# Nanobody mutations against a Bacillota polyketide cyclase

The surface covered by this nanobody lay on a polyketide cyclase from Bacillota, across a few strands and their adjoining loops, where charged and polar side chains mixed with hydrophobic ones. All structures and effects described here came from computation, and none from experiment.

Target sequence: MFEYSNKISSEVSVEKVWLNYKDVDNWAKWDSSIEHIELSGTFKKGTTGILKNFGMAPLEFVLTEVLEKESFSNKSELGPFSVVFTHTIVVEKNMVTIEHGVNVDGPDKNKVQEIGNLIASSIPDAMNKLLEISK

Starting nanobody: QVQLQESGGGLVQPGGSLRLSCAASGSIRPIVYAGWYRQTPGNQRELVATILRKGTALYADSLKGRFTISRENAENTVYLQMNSLKPEDTAIYYCKYVIQKDEDGSDSYWGQGTQVTVSS

Computed backbone of the complex, before any changes:
């Protein structure tokens, strides 16, 4: 299993951060790895969507957890591998901390590490851009 | 309760064209998205093309614009036009529909598959 997470704190509105999370069809505005993404319904557990990253085939995902202004997770299957993304928001005083994580599991430990490292490499930049547009 | 019927597969020479269709029958709610997958022996099923609720079409990059997915809005039928076919396009092609269950959820359905063989 590959596991990675990154945390960033900023003086932003939790409401704006959450609105940007809910606005799935516009995630390409802060995640430059995304060519196209579309959620098939409301931002709730069980809703599915399609993600297309540049240079990759389109991929289905499902929202596996959604807690208003606290967290959400989504899962995709990449062949025999599972990819789970996690997102959490914590507010302390006037600071908002977000944490984005990824878990990759499947057969072949080397392949799991390769997939995980590739995905994780784009997470910090996407988080910074998310906070920038949430000011 | 929804059943998918694929048609349009078969044997074609390199450079030829085929048009696959996938018709849904039964009581069907609006399609959320639909797509075509293909699978060769010993390999994972791969997404070839998908068409989203508002009509946006997405493709695997390796197809280089040779394939076009489309949908008839008045009916529950999705098409895959395949042009300039190559031997490496030989596979079983499966359609998949994702159909709205209620405001928040959806159900997915698969066709049985149709064989496409590109050979001289």
């Amino acid at each position: 299993m590959f596991e990675y997470s990154n945390k960033i704190s900023s003086e932003v509105s939790v409401e704006k951060v959450w609105l940007n999370y809910k606005d799935v069809d516009n995630w390409a505005k802060w995640d430059s790895s995304i060519e196209h993404i579309e959620l098939s319904g409301t931002f709730k557990k069980g809703t599915t969507g399609i993600l297309k990253n540049f240079g990759m085939a389109p991929l289905e995902f499902v929202l596996t957890e959604v807690l208003e202004k606290e967290s959400f997770s989504n899962k995709s299957e990449l062949g025999p591998f599972s990819v789970v993304f996690t997102h959490t928001i914590v507010v302390e005083k006037n600071m908002v901390t977000i944490e984005h994580g990824v878990n990759v599991d499947g057969p072949d430990k080397n392949k799991v590490q390769e997939i995980g490292n590739l995905i994780a490499s784009s997470i910090p930049d996407a988080m910074n851009k998310l906070l920038e547009i949430s000011k | 309760q929804v059943q998918l019927q694929e048609s349009g597969g078969g044997l074609v020479q390199p450079g030829g064209s085929l048009r696959l269709s996938c018709a849904a029958s039964g009581s069907i709610r609006p399609i959320v998205y639909a797509g075509w997958y293909r699978q060769t022996p010993g390999n994972q099923r791969e997404l070839v093309a998908t068409i989203l609720r508002k009509g946006t079409a997405l493709y695997a990059d390796s197809l280089k614009g040779r394939f076009t997915i489309s949908r008839e809005n008045a009916e529950n039928t999705v098409y895959l036009q395949m042009n300039s076919l190559k031997p490496e396009d030989t596979a079983i092609y499966y359609c998949k529909y994702v159909i709205q269950k209620d405001e928040d959820g959806s159900d997915s359905y698969w066709g049985q598959g149709t064989q496409v063989t590109v050979s001289s």

Both chains are numbered sequentially, without an antibody numbering scheme. Every mutation was in the binder, and each step was built on and compared with the current lead, the best design up to that point.

## Step 1: D104G

After D104G, the binder was predicted to bind tighter, and it became the current lead. In CDR3, D104 had formed a hydrogen bond with target T42 and a salt bridge with target K44, whereas glycine only grazed them. Elsewhere, binder T50 met target I50, binder Q100 reached target G41, and binder S106 hydrogen-bonded to target S40. A like-charge approach between binder D61 and target E35 also disappeared. Removing the aspartate may have let the binder settle more favorably.

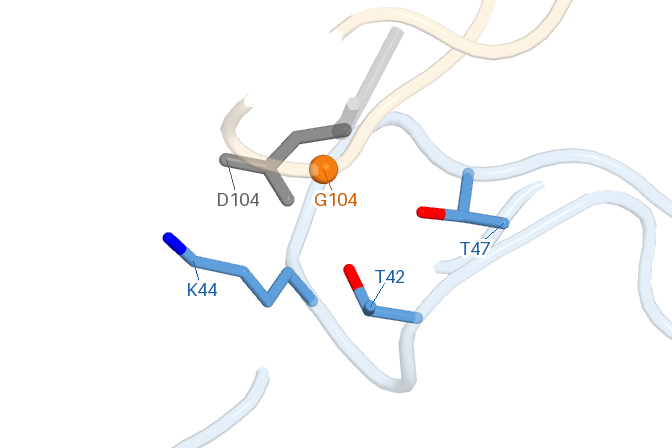
D104G near target T42, K44 and T47, with the old side chain in gray, the new in orange and target residues in blue. Dashes in these pictures mark polar contacts in a single prediction; some don't hold up in repeat predictions, and the text doesn't count them.

## Step 2: Y33F/L52V/L58Q

Y33F/L52V/L58Q made predicted binding much weaker and was dropped. In CDR1, Y33 had lain over target G49 and I50 while hydrogen-bonding to target T48 and E60. In CDR2, L52 had covered target E38 and I50, and L58 had covered target H36, K52 and P58. The variant could not be placed reliably. Losing the hydroxyl, shortening one leucine or making the other polar could each have contributed.

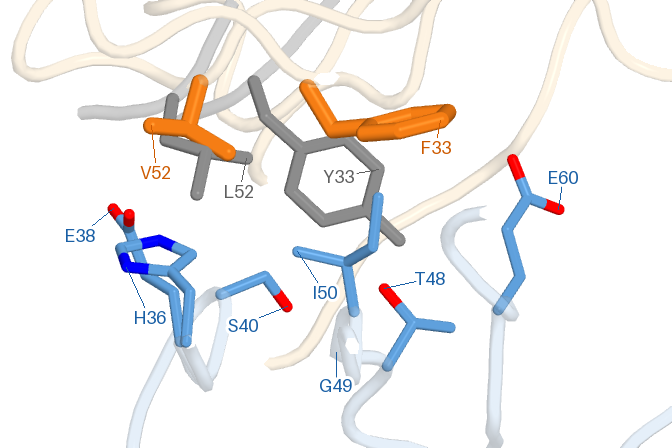
Y33F and L52V among target H36, E38, T48, I50 and E60.

## Step 3: K101S

Introducing K101S raised the computed affinity, and the mutation was kept. Neither side chain at this CDR3 position held a lasting contact with the target, so the effect was presumably indirect. Binder Y33 gained a hydrogen bond to the backbone of target G49, binder L47 reached target L59, and binder S106 met target T47, while binder T56 drew back from target H36.

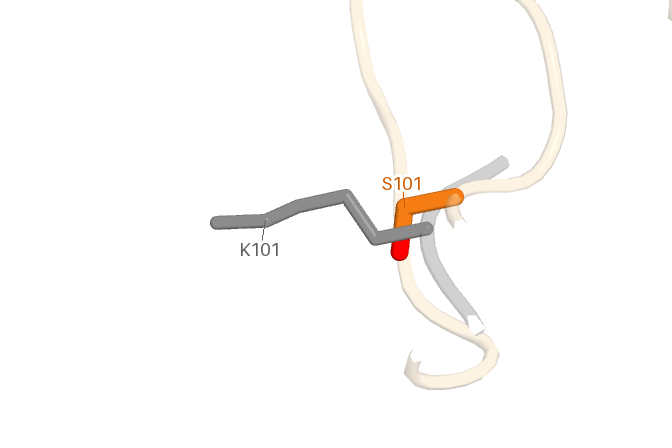
K101S, with no target residue near enough to be drawn.

## Step 4: Y33K

The model suggested that Y33K left affinity far lower than before, and the tyrosine stayed. Its ring had rested against target S40, G49, I50 and E60, with hydrogen bonds to target T48, E60 and the G49 backbone. With lysine, no dependable binding arrangement emerged. Although lysine could in principle pair with the glutamate, a flexible charged chain apparently could not replace a flat ring tipped with a hydroxyl.

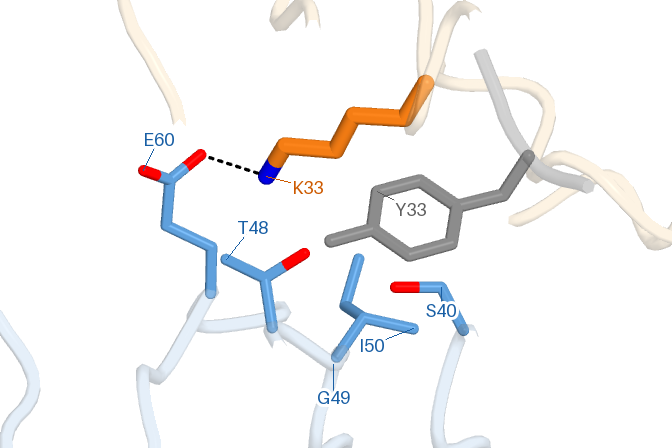
Y33K beside target S40, T48, G49, I50 and E60.

## Step 5: T50A/L58Y/S106H

After T50A/L58Y/S106H, the binder was expected to bind far more loosely, and the current lead stood. Binder T50 had only brushed the target, but L58 had sat against target H36, K52 and P58, and S106 had hydrogen-bonded to target S40 and the T48 backbone. The variant's placement was too uncertain to show new contacts. Either larger ring might have crowded its site, though no single cause was isolated.

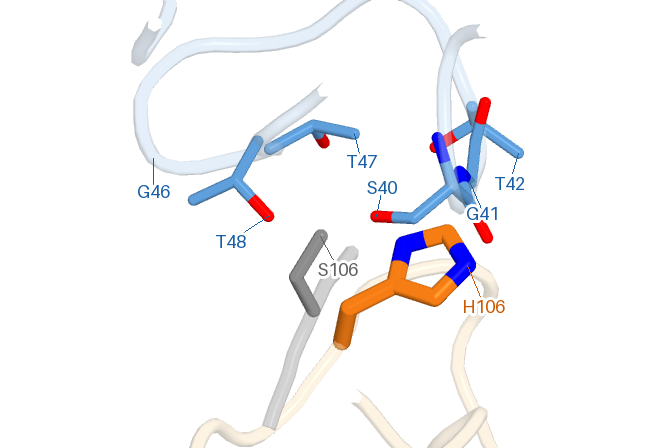
S106H near target S40, T47 and T48, with the variant laid onto the earlier design's pose.

## Step 6: Y33V/Q100S

Y33V/Q100S weakened the modelled binding and was set aside. Valine retained only the contact with target I50, losing all of the tyrosine's hydrogen bonds. In CDR3, Q100 had leaned on target G41, whereas serine merely skimmed target S40. The shrunken footprint at binder position 33 was the likelier cause, given step 4, but the two mutations were not separated.

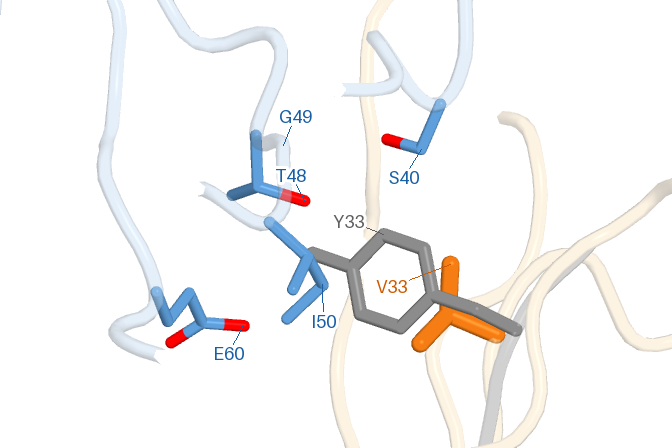
Y33V facing target S40, T48, G49, I50 and E60.

## Step 7: V32H

Introducing V32H lowered the predicted affinity, so it was not retained. Histidine kept this CDR1 position against target S40 and added a hydrogen bond to its backbone. However, binder Y33 and R53 lost hydrogen bonds to target G49 and E38, respectively, and binder L47 left target L59. The bulkier ring may have nudged its neighbors out of place, at a cost the new bond did not repay.

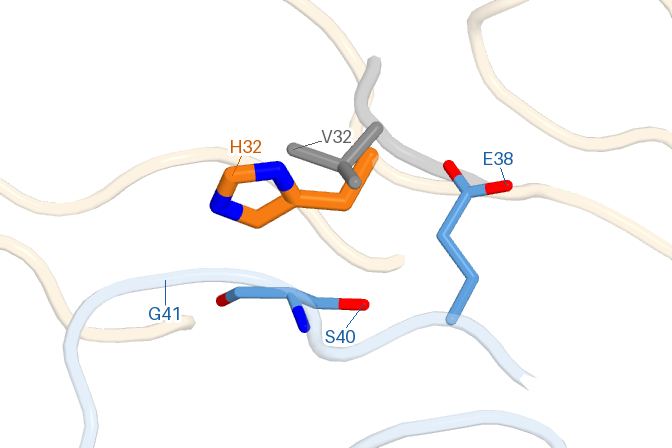
V32H next to target E38, S40 and G41.

## Step 8: V32A/T56R

The model suggested that V32A/T56R left affinity higher than before, and both mutations entered the current lead. Alanine still touched target S40, and binder R53 gained a hydrogen bond to that residue's backbone. In CDR2, T56 had hardly reached target H36, but the longer arginine lay against it and hydrogen-bonded to it. More room at 32 or more reach at 56 could have helped, despite lost contacts with target G49 and L59.

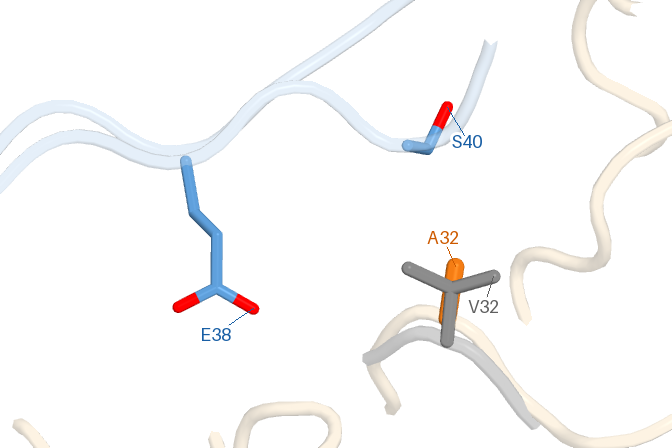
V32A next to target E38 and S40.

## Step 9: I99F/G105D

After I99F/G105D, the binder was predicted to bind more loosely, and the pair was discarded. Binder position 99 made no persistent contact with either side chain. Position 105 stayed peripheral, its faint contacts shifting toward target K45 and G46. Binder G104 gained backbone hydrogen bonds with target G46 and T47, but binder R53, Q100 and E103 lost their holds on target S40, G41 and K44, respectively. CDR3 seemed to have moved to a less favorable position.

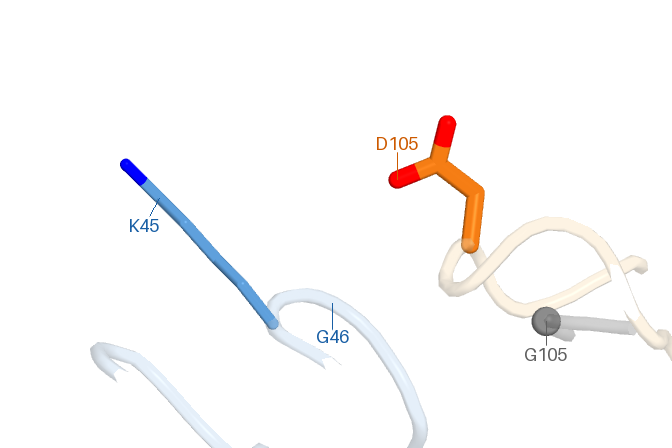
G105D near target K45 and G46, with the old binder laid onto the new pose.

## Step 10: Y59D/G104S

Y59D/G104S made little difference to computed binding, leaving the current lead in place. Binder position 59, in CDR2, only grazed target K52 and P58 with either side chain. G104 had by now formed backbone hydrogen bonds with target T42, which serine gave up. Binder D102 gained a backbone hydrogen bond to target K44, perhaps in compensation.

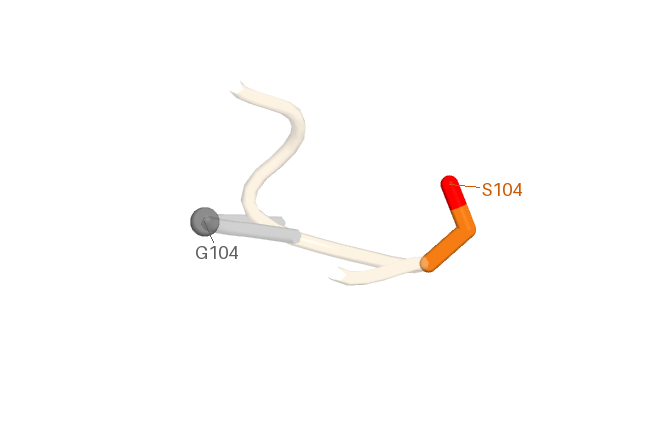
G104S, with the old binder laid onto the new pose and no target residue close enough to be drawn.

## Step 11: Q100T

Introducing Q100T kept the predicted affinity about level, and it was not adopted. Threonine exchanged the glutamine's contact with target G41 for a hydrogen bond to the backbone of target S40, while binder R53 lost its own bond to that backbone. The changes appeared to cancel.

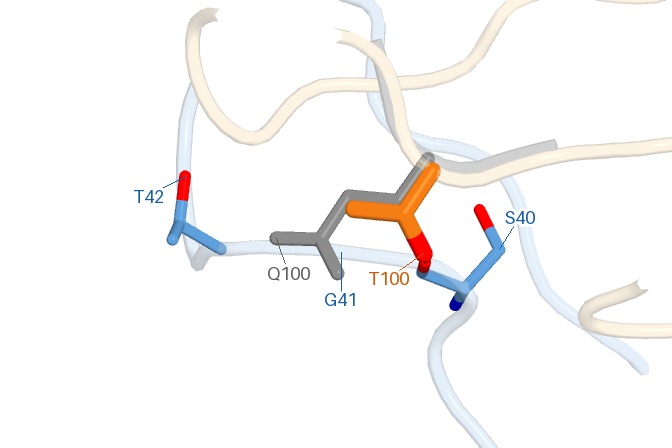
Q100T alongside target S40, G41 and T42.

## Step 12: Y33S/R56Y

The model suggested that Y33S/R56Y left affinity much lower than before, and neither mutation was kept. Serine sustained none of the tyrosine's contacts. Binder Y56 still lay against target H36 but hydrogen-bonded to target E35 instead. New salt bridges from binder R53 and K54 to target D25 pointed to a shifted pose. Losing Y33 probably mattered most, although R56Y was not tried alone.

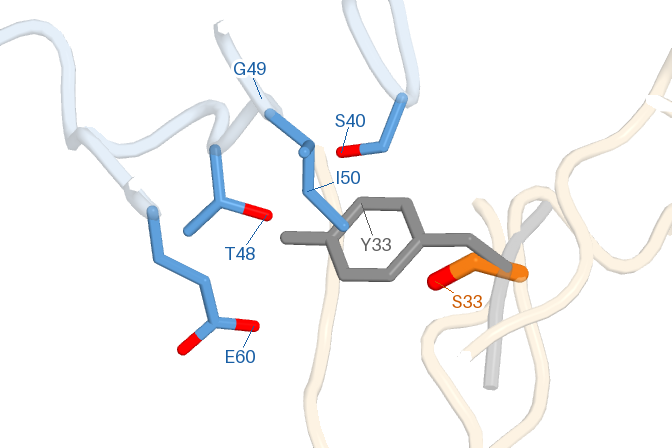
Y33S opposite target S40, T48, G49, I50 and E60.

## Step 13: T50P/L52F/Q100K

After T50P/L52F/Q100K, the binder was expected to bind tighter, and all three were carried forward. In CDR2, threonine had contacted target I50, and proline extended this to target P58. Phenylalanine covered target H36, E38 and I50 as leucine had, and lysine kept the contact with target G41. Binder L47 and A60 met target L59 and A57, respectively, though binder D61 lost its salt bridge with target K52. Fuller nonpolar packing plausibly explained the gain, but no mutation could be credited individually.

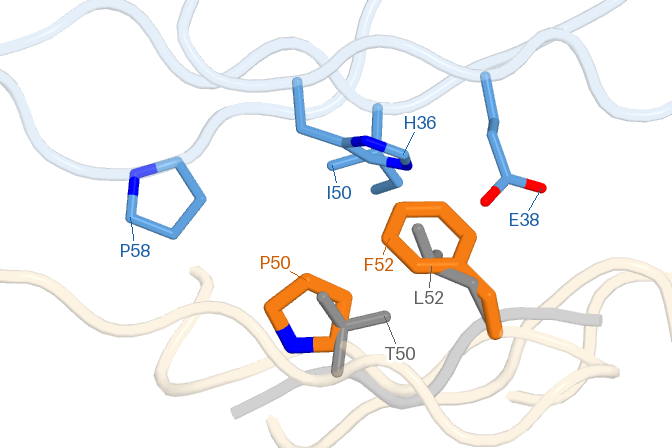
L52F and T50P against target H36, E38, I50 and P58.

## Step 14: P50W

P50W made predicted binding far weaker, and proline remained. Tryptophan still touched target I50 but traded target P58 for E60, and the binder's framework residues L47 and A60 lost their contacts with target L59 and A57. The large ring likely did not fit a space that had accommodated threonine and proline.

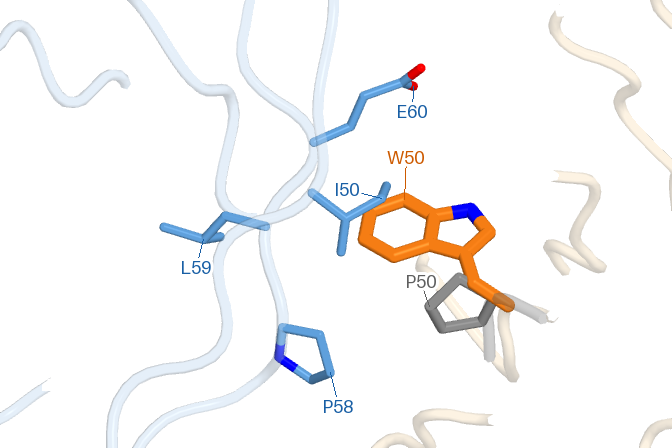
P50W among target I50, P58, L59 and E60.

## Step 15: F52Y/L58F/K96N

Introducing F52Y/L58F/K96N sharply lowered the modelled affinity, so the current lead was unchanged. Binder Y52 kept its neighbors and added a hydrogen bond to the backbone of target I50, while F58 added a contact with target E35. In CDR3, however, the short, neutral N96 lost the lysine's salt bridge with target E60, and binder Y33 no longer rested against that glutamate. Weaker engagement of E60 was a plausible cause, though the aromatic substitutions could not be excluded.

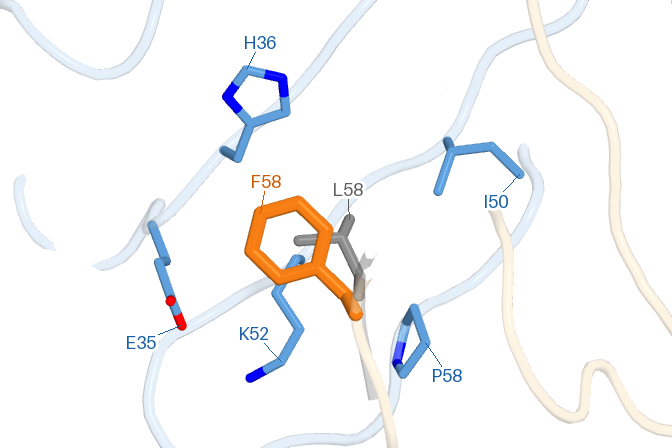
L58F near target E35, H36, I50, K52 and P58.

## Step 16: G104A

The model suggested that G104A left affinity roughly where it was, and glycine was retained. Like serine, alanine lost the backbone hydrogen bonds with target T42 and only skirted target K45, G46 and T47, while binder D102 gained a backbone bond to target K44. This implied that the gain in step 1 owed more to removing aspartate than to glycine itself.

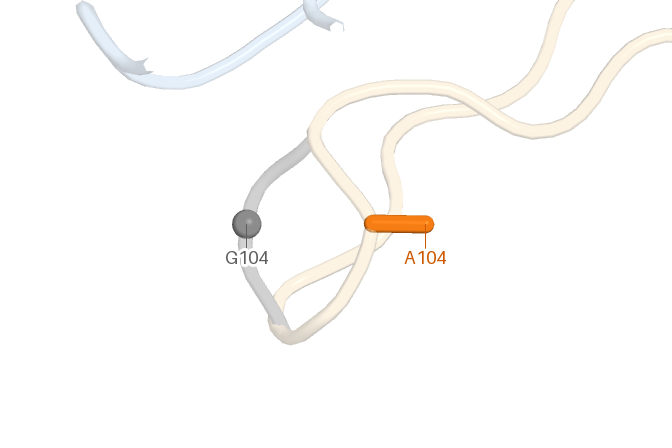
G104A, with the old binder laid onto the new pose and no target residue within drawing range.

## The final design

The best design came from step 13 and carried V32A/T50P/L52F/T56R/Q100K/K101S/D104G. It was predicted to bind far more strongly than the starting nanobody, with a confidently modelled interface.

Final sequence: QVQLQESGGGLVQPGGSLRLSCAASGSIRPIAYAGWYRQTPGNQRELVAPIFRKGRALYADSLKGRFTISRENAENTVYLQMNSLKPEDTAIYYCKYVIKSDEGGSDSYWGQGTQVTVSS

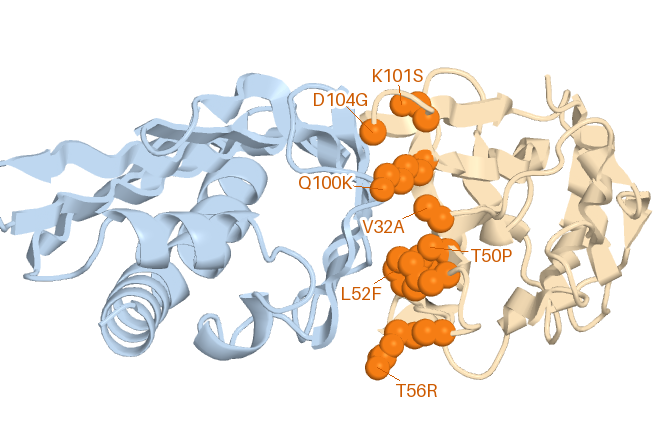
The whole final complex, with the target in pale blue, the binder in pale orange and side chains that differ from the start as orange spheres.

## What this target wants from a binder

The predictions favored tyrosine at binder position 33, with its ring over target G49 and I50 and hydrogen bonds to target T48 and E60. Every variant that replaced it fared worse, although only lysine was tried alone. Target E60 was also held by a hydrogen bond from binder Y37 and a salt bridge from binder K96, both worth preserving.

Across target H36, I50 and P58, the predictions favored closely fitted nonpolar side chains: compact proline at binder position 50, phenylalanine at 52, and leucine at 47 and 58. Arginine at 56 supplied the reach to target H36. Beside target S40, the best design used small residues, alanine at 32 and a hydrogen-bonding serine at 106. Much of this rested on combined mutations or unchanged positions.

The tip of CDR3 was more forgiving, preferring serine to lysine at 101 and accepting small neutral residues at 104. The clearest things to avoid were replacing Y33, adding bulk at 32 or 50, and putting aspartate at 104. An extra hydrogen bond or salt bridge did not by itself improve predicted binding.